# Editing a minibinder against 2'-5' RNA ligase

An aspartate sits just past the end of a greasy strand on 2'-5' RNA ligase, a negative charge in a site otherwise rich in valine, leucine and arginine. That surface was the target for a series of variants of a 63-residue minibinder.

Target sequence: MELVCSPGLEVAVRAVWGRLAAAGLPSLARNIHPTNRPHLTLAAVDEFPPGVEHRLTDLFETALPVPVTLDRVVVLDGSAPLVWLVRPTPALTALHAAVWDVLAEADGHRPWHAPDAWVPHLSLALRFRNADLRVARAVAGGQRPTGDFDAARSYDGTDRTVTPLTRRG

Starting design: MSLLEDFDNKITPEKAKEIKKKLKEKGFNIISYLDEDEGTLALLKKGKITKAKSVKELEELIK

Here is the predicted structure of the unmutated complex.
Amino acid sequence: MELVCSPGLEVAVRAVWGRLAAAGLPSLARNIHPTNRPHLTLAAVDEFPPGVEHRLTDLFETALPVPVTLDRVVVLDGSAPLVWLVRPTPALTALHAAVWDVLAEADGHRPWHAPDAWVPHLSLALRFRNADLRVARAVAGGQRPTGDFDAARSYDGTDRTVTPLTRRG
Amino acid sequence: MSLLEDFDNKITPEKAKEIKKKLKEKGFNIISYLDEDEGTLALLKKGKITKAKSVKELEELIK
């Protein structure tokens, strides 16, 4: 389950993806599938229990848009994604906690999506070498674009499909 | 291989696991080593970034 960016912010993040690819670095720009968009993952579960999708839609209608505050570009430990950290503002933190609560009875929770473990971020590349981080930061630039998370969706990686969780998008 | 093992190539995998466990107990997550201070490991705790330049500095954080 994911938040997606307002149009100006999405353009700016995709531009960073493009500059990484042009520099010969790993980049999400190389994923040309139509469902590929800049996004923040709130949680992942195996399946939505009955009624959860409707409850999430109602929650997002009230809580979105949420302002985006970008922090540093880093490589996270583990699977080593290159990411733009997103500051856990009160609004974003409250939204995440509310989503976690709606999903409480779902199966397949990831422990790193729990409220006390969650590191909010926008991915720029997968399996990125930390040794390339200096070049990646130079390519991303010092600019931190502004915008909102203004829509939500669920993504099914098995068949690569998207279900909107906001009535307008 | 973890970011800590990349950061310090003399550290054993067993020692790295021990330090990572103790860091997590103190609320720290290892997120990268930083290029602007070459050889600086970055740690995230409650939205704040703390830097360490060596395993010795990490051990001071987990005392």
């Amino acid at each position: 389950m994911e938040l997606v960016c307002s149009p100006g912010l999405e353009v700016a993040v995709r531009a960073v993806w493009g500059r990484l690819a042009a520099a010969g670095l790993p980049s999400l720009a190389r994923n040309i599938h139509p469902t590929n968009r800049p996004h923040l993952t709130l949680a992942a579960v195996d399946e939505f229990p009955p009624g959860v999708e409707h409850r999430l839609t109602d929650l997002f209608e009230t809580a979105l848009p949420v302002p985006v505050t970008l922090d540093r570009v880093v490589v996270l430990d583990g699977s080593a994604p290159l990411v733009w950290l997103v500051r856990p503002t009160p609004a974003l933190t409250a939204l995440h906690a509310a989503v976690w609560d709606v999903l409480a009875e779902a199966d397949g929770h990831r422990p790193w999506h729990a409220p006390d473990a969650w590191v909010p971020h926008l991915s720029l590349a997968l399996r990125f070498r930390n040794a390339d981080l200096r070049v990646a930061r130079a390519v991303a630039g010092g600019q931190r674009p502004t915008g909102d998370f203004d829509a939500a969706r669920s993504y099914d990686g098995t068949d690569r499909t998207v279900t909107p969780l906001t009535r307008r998008g | 291989m973890s970011l800590l093992e990349d950061f310090d190539n003399k550290i054993t995998p067993e020692k790295a696991k021990e330090i990572k466990k103790k860091l997590k107990e103190k609320g720290f997550n290892i997120i990268s080593y930083l290029d602007e201070d070459e050889g600086t490991l970055a740690l995230l705790k409650k939205g704040k970034i703390t830097k360490a330049k060596s395993v010795k500095e990490l051990e001071e954080l987990i005392k």

Every structure here was computed, and every outcome came from comparing predicted interfaces rather than from measurement.

In the starting model, the binder's first strand lay along the target's R72 to L76. The target's aspartate, D77, met binder L3 from the first helix and K20 from the second. Binder E36 and E38 formed salt bridges with target R72 and R134, respectively.

Variant 1. L3N and D35Y were made together. Binder L3 had rested against target D77 and N130, with a backbone hydrogen bond to D77, while D35 had touched target R134. Relative to the starting design, the pair was predicted to strongly disfavor complex formation. The binder could no longer be placed reliably, so there were no new contacts to read, and neither edit could be blamed alone.

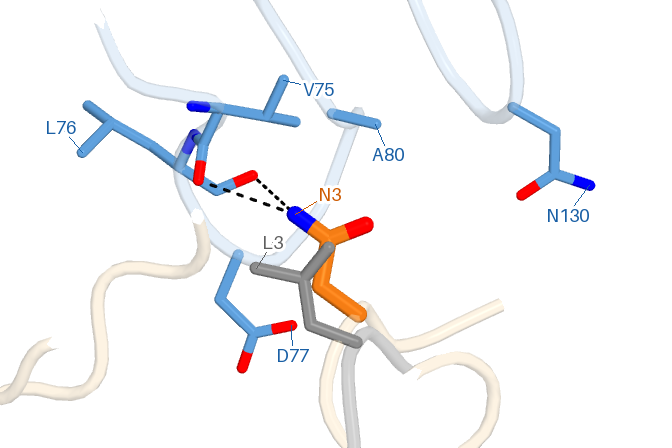
L3N near target V75, D77 and N130, with the old side chain in gray, the new one in orange and target residues in blue. Here and below, any dashes link polar atoms that lie close in one sampled model; the text goes by what most predictions agree on, which may be fewer bonds.

Variant 2. L3R alone replaced the same leucine beside target D77 and N130. The edit was predicted to make the design bind far worse, and again no dependable arrangement emerged. Arginine might seem a natural partner for an aspartate, but its length and charge probably fitted poorly in a partly nonpolar spot close to target R129.

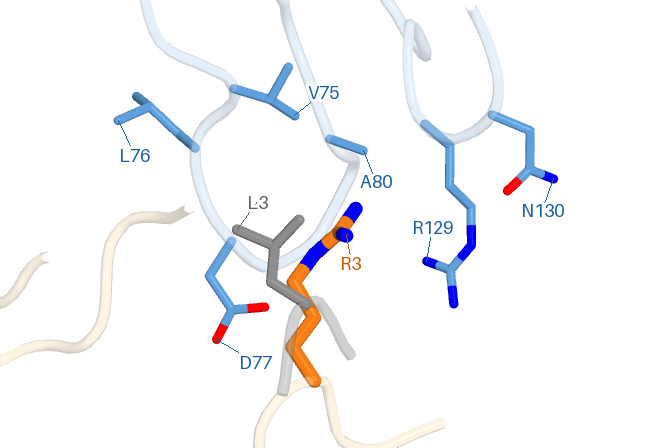
L3R with target V75, D77, R129 and N130.

Variant 3. S32V changed a first-strand serine that lay against target V75. The modelled interaction became much stronger, making this the best design so far. V32 formed a backbone-to-backbone hydrogen bond with V75. Elsewhere, binder M1 and D6 engaged target R129, and binder L34 reached target V73. Valine favors an extended backbone, so it may have steadied the strand that pairs with the target.

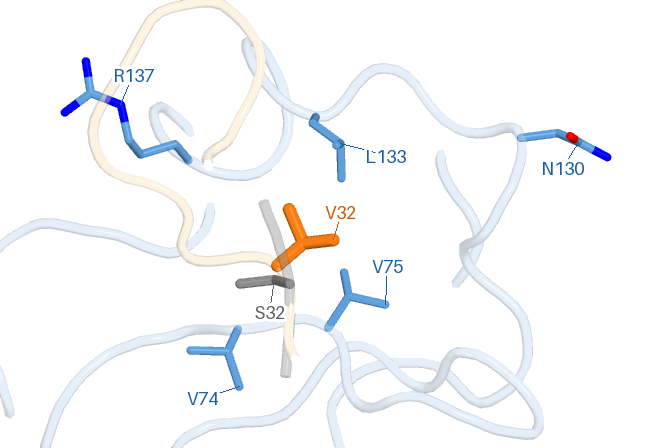
S32V with target V74, V75, N130 and L133.

Variant 4. L3F enlarged the leucine touching target V75 and D77, while I30N replaced an isoleucine that leaned on D77 and paired with its backbone. Against the best design so far, predicted binding deteriorated sharply. The model gave no trustworthy placement. The ring may have been too bulky, or asparagine may have unsettled the strand, but the two effects could not be separated.

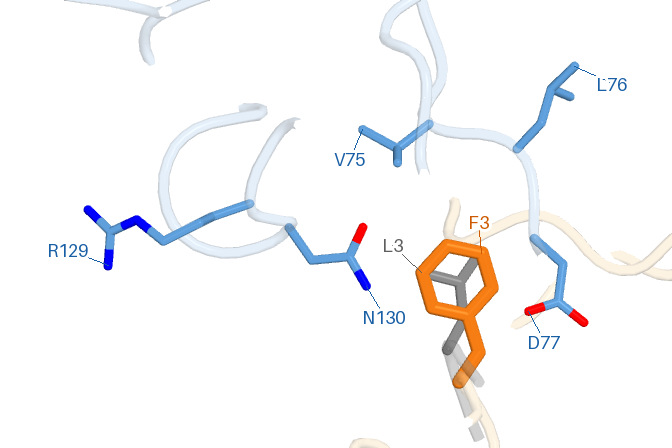
L3F with target V75, L76, D77 and N130.

Variant 5. A52V altered a loop alanine with no lasting hold on the target. The prediction left complex formation essentially unaffected, and the edit was not kept. Binder K20 picked up a contact with target D77, but the valine itself found no partner, which probably explains why its extra bulk mattered so little.

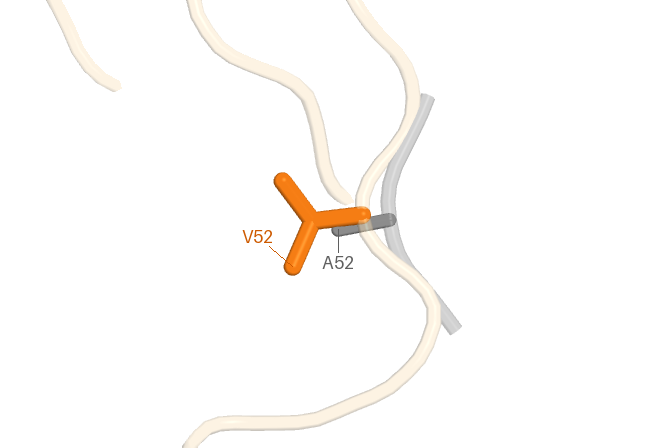
A52V, with no target residue close enough to draw.

Variant 6. G47Y put a large aromatic side chain on a loop glycine that grazed target D71 and P88. The design was predicted to bind far worse. The tyrosine settled against target P88 and P120, but binder M1 lost its hydrogen bond to target R129, and binder L44 lost touch with target L85. Glycine allows backbone shapes that other residues resist, so the new packing may have come at the cost of a strained loop.

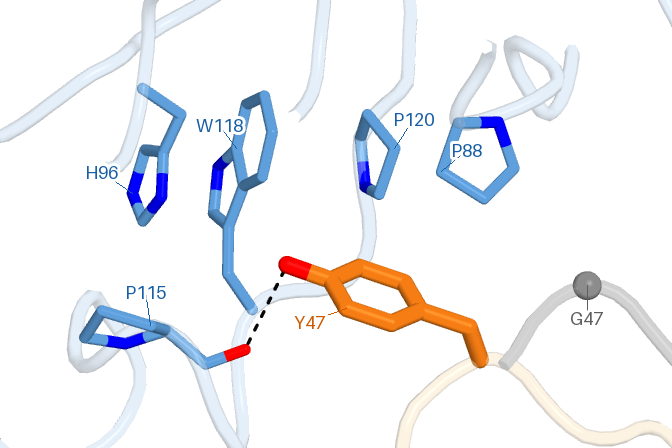
G47Y with target P88, W118 and P120.

Variant 7. K24R changed a second-helix lysine with no regular target contact, and V32S restored serine where valine had paired with target V75. The computed interaction was weaker than in the best design so far. R24 only brushed target W112. S32 kept the backbone hydrogen bond, so that bond did not require valine. However, binder L3, D6 and L34 lost contacts with target V75, R129 and V73, respectively. This fitted the idea that valine steadies the wider interface, although K24R may have contributed.

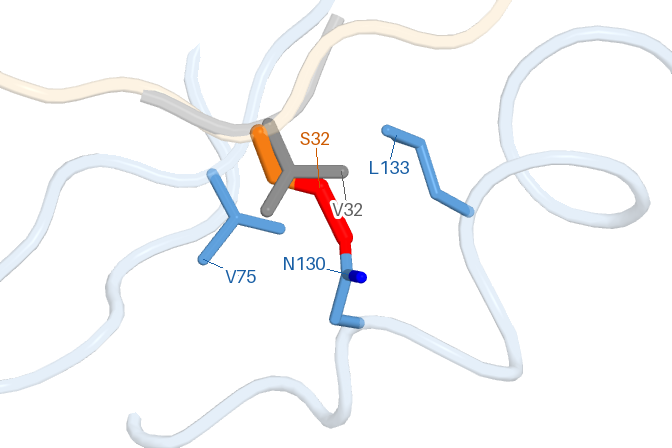
V32S with target V75, N130 and L133.

Variant 8. G39L added a side chain to a second-strand glycine that had no consistent contact with the target. Predicted binding improved greatly, and this became the best design so far, carrying S32V and G39L. The leucine nestled against target N130 and L133. Binder D6 also gained hydrogen bonds to N130, though binder M1, L3 and Y33 lost hydrogen bonds elsewhere. Leucine probably filled a gap beside the target's helix, and it also suits a strand better than glycine does.

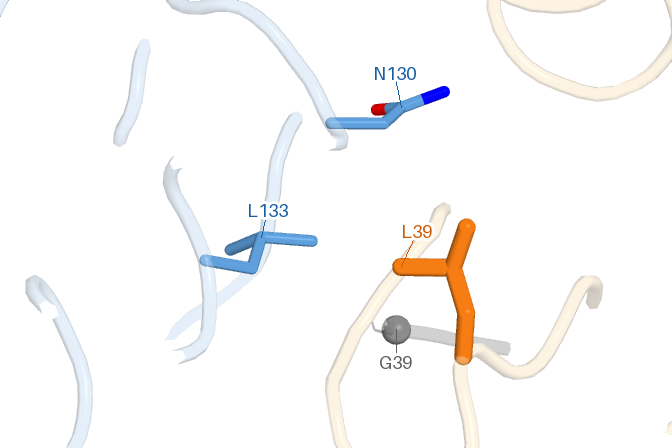
G39L with target N130 and L133.

Variant 9. D37L replaced a loop aspartate that made a salt bridge with target R137 and a backbone hydrogen bond to target R134. In the model, the edit heavily disfavored complex formation. Leucine made only glancing contact with R134, and a restored hydrogen bond from binder L3 to target D77 did not compensate. These arginines appeared to need an acidic partner here.

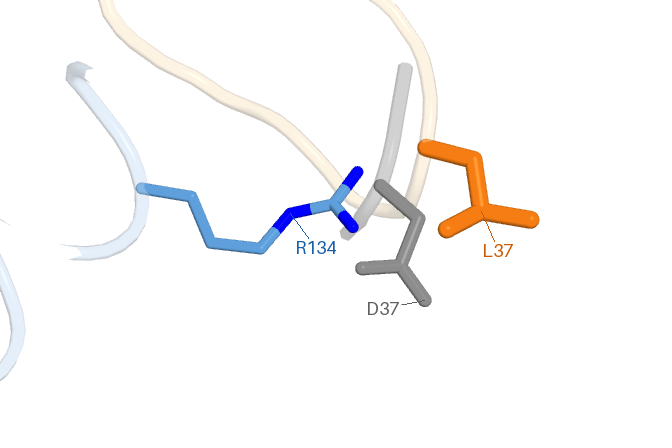
D37L beside target R134, with the old binder laid onto the new pose.

Variant 10. F7N swapped out a first-helix phenylalanine that only skimmed target N130. The edit was expected to make the design bind much worse. N7 held no steady contact, and the binder shifted. Its L3 came away from target V75 and D77, and its D6 lost a hydrogen bond to the backbone of N130, although its L34 gained one to target R137. The phenylalanine may have worked mostly inside the binder, holding the helix in position.

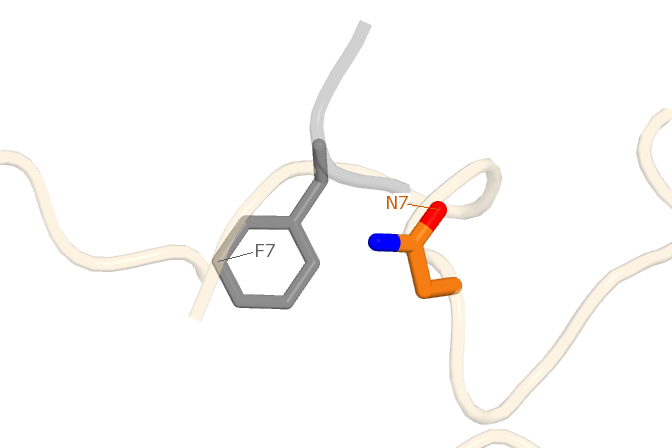
F7N, with the old binder laid onto the new pose and no target residue near enough to draw.

Variant 11. E38D shortened a glutamate that had met target R134 at the start but had no stable partner in the best design so far. The predicted interaction was neither stronger nor weaker, so the glutamate stayed. D38 was also unengaged, while binder E36 gained a backbone hydrogen bond to target R137. Trading one idle acid for another probably changed little.

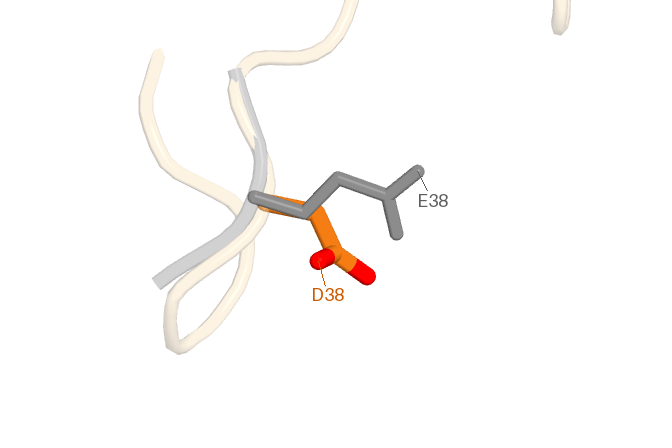
E38D, with no target residue within drawing distance.

Variant 12. G27H and N29D changed a loop glycine at the fringe of target D116 and a strand asparagine resting on target V119. Computed binding was about unchanged, and neither edit was carried forward. H27 sat against D116 and D29 stayed on V119, while binder L3 and I49 regained contacts with target D77 and R72. The added contacts did not explain the flat result.

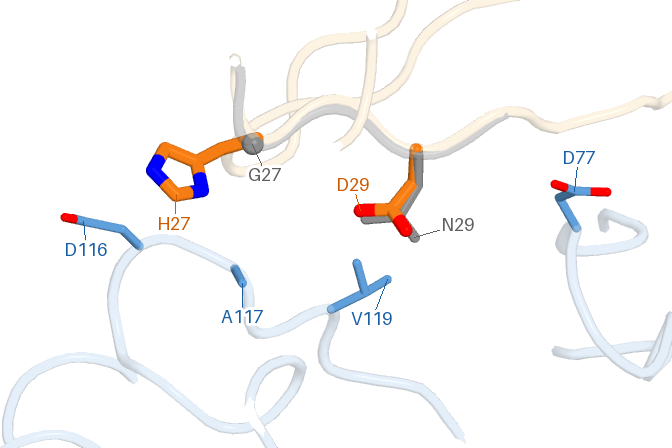
G27H and N29D with target D77, D116, A117 and V119.

Variant 13. L34M replaced a first-strand leucine lying across target L133, R134 and R137. Complex formation seemed unaffected in the prediction, and the leucine was retained. Methionine covered the same residues. Binder V32 gained contact with L133, while binder D37 lost its salt bridge to R137. A flexible nonpolar side chain of similar size apparently did the same job.

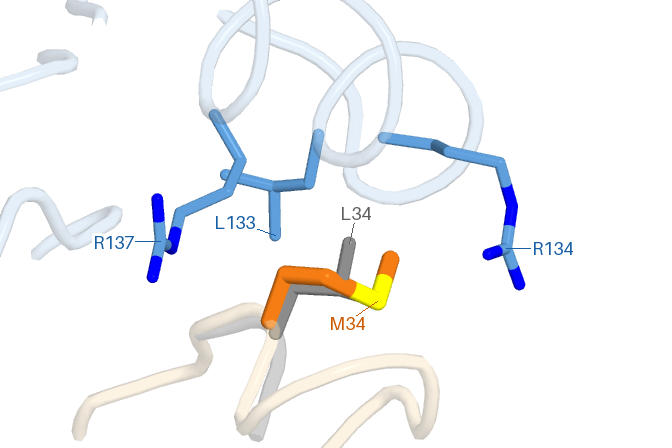
L34M with target L133, R134 and R137.

Variant 14. L3V trimmed the leucine against target V75, L76 and D77, and K20S shortened a lysine that by now only brushed target G78. The design was predicted to bind better, and both edits joined S32V and G39L in the best design so far. V3 touched target V75, D77 and A80 and made a backbone hydrogen bond to target N130. S20 hydrogen-bonded to D77, and binder D6 gained packing against target R129. Smaller side chains may have allowed a closer fit around the aspartate, though neither edit was tested alone.

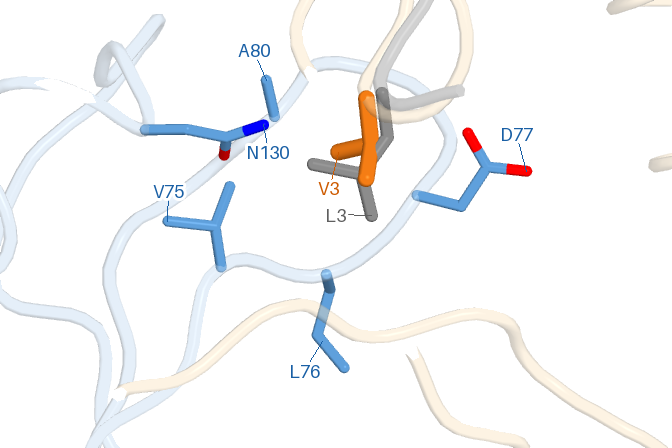
L3V with target V75, D77, A80 and N130.

Variant 15. N29M put a longer, nonpolar side chain in place of the asparagine on target V119. The modelled interaction was about as strong as before, and the edit was set aside. Methionine kept V119 and also reached target L76 and D77. Since aspartate had been tolerated too, alongside G27H, this position seemed undemanding.

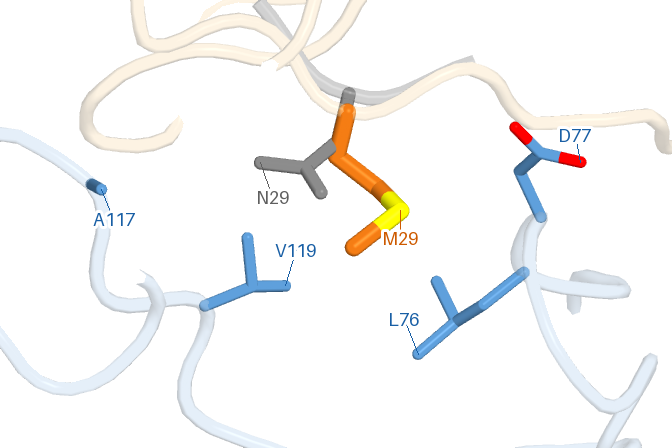
N29M with target L76, D77 and V119.

Variant 16. L34Y brought an aromatic ring to the position spanning target L133, R134 and R137. Predicted binding held roughly level, so leucine again stayed. Tyrosine touched the same residues. Binder V32 and I49 gained contacts with target L133 and R72, while binder D37 lost its backbone hydrogen bond to target R134. This face of the target's helix was probably open enough for several large side chains.

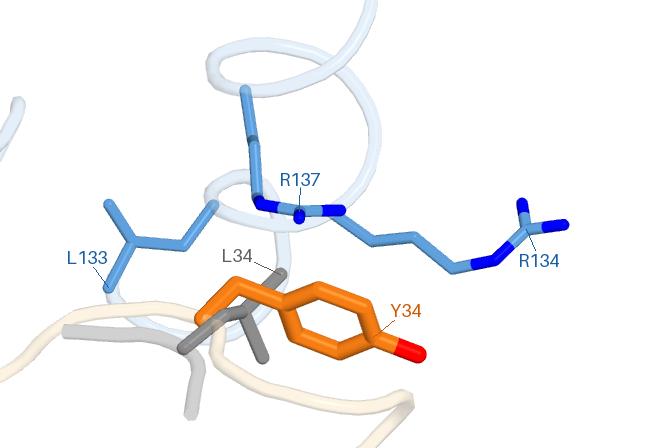
L34Y with target L133, R134 and R137.

Variant 17. D6N and F7I changed neighbors in the first helix. D6 had formed a salt bridge with target R129 and a hydrogen bond to the backbone of target N130, which F7 lightly touched. The pair was predicted to strongly disfavor complex formation. Neither new residue held on to the target, and binder V3 lost its contacts with target V75, A80 and N130. The missing charge, the missing ring or both may have dislodged the helix.

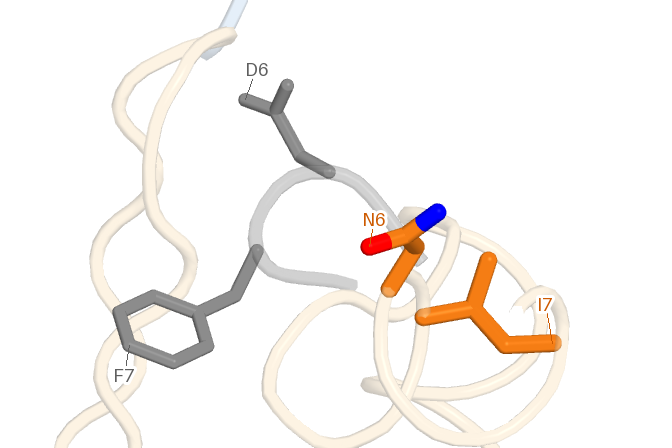
D6N and F7I, with the old binder laid onto the new pose and no target residue close enough to draw.

The best design overall was variant 14, which carried L3V, K20S, S32V and G39L. It ranked far above the starting design, and its interface was predicted with confidence.

Final sequence: MSVLEDFDNKITPEKAKEISKKLKEKGFNIIVYLDEDELTLALLKKGKITKAKSVKELEELIK

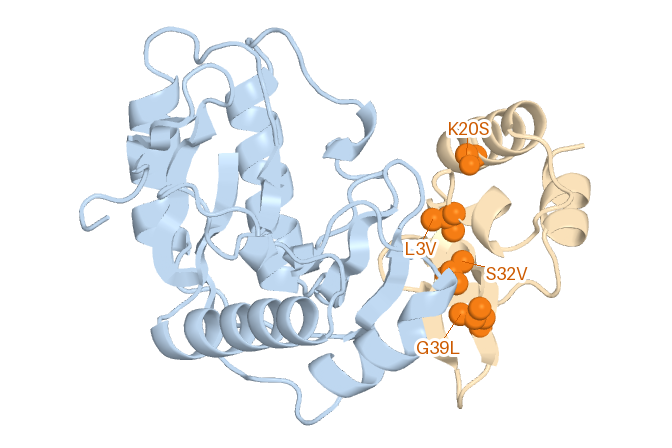
The final complex, with the target in pale blue, the binder in pale orange and side chains that differ from the start as orange spheres.

The predictions favor a binder that pairs a strand with this target, joining the backbones of binder I30 and V32 to target D77 and V75. Valine is preferred to serine at position 32. Nonpolar packing flanks this pairing, with binder I31 on target V74 and L76, binder L44 on target L85 and V119, and leucine rather than glycine at binder position 39, against target N130 and L133. Binder position 34 accepts leucine, methionine or tyrosine.

Around target D77, the favored combination is a compact valine at binder position 3 with a serine at 20. The target's arginines are best met by acids: binder D6 at R129, D35 at R72, and D37 at R134 and R137.

The predictions argue against arginine at binder position 3, leucine in place of the acid at 37, tyrosine in place of the loop glycine at 47, and asparagine in place of the ring at 7. Asparagine or phenylalanine at 3, D6N, F7I, I30N and D35Y are also suspect, but were seen only in paired edits. The changes tried at binder positions 27, 29, 38 and 52 offer no predicted gain, even where they touch more of the target.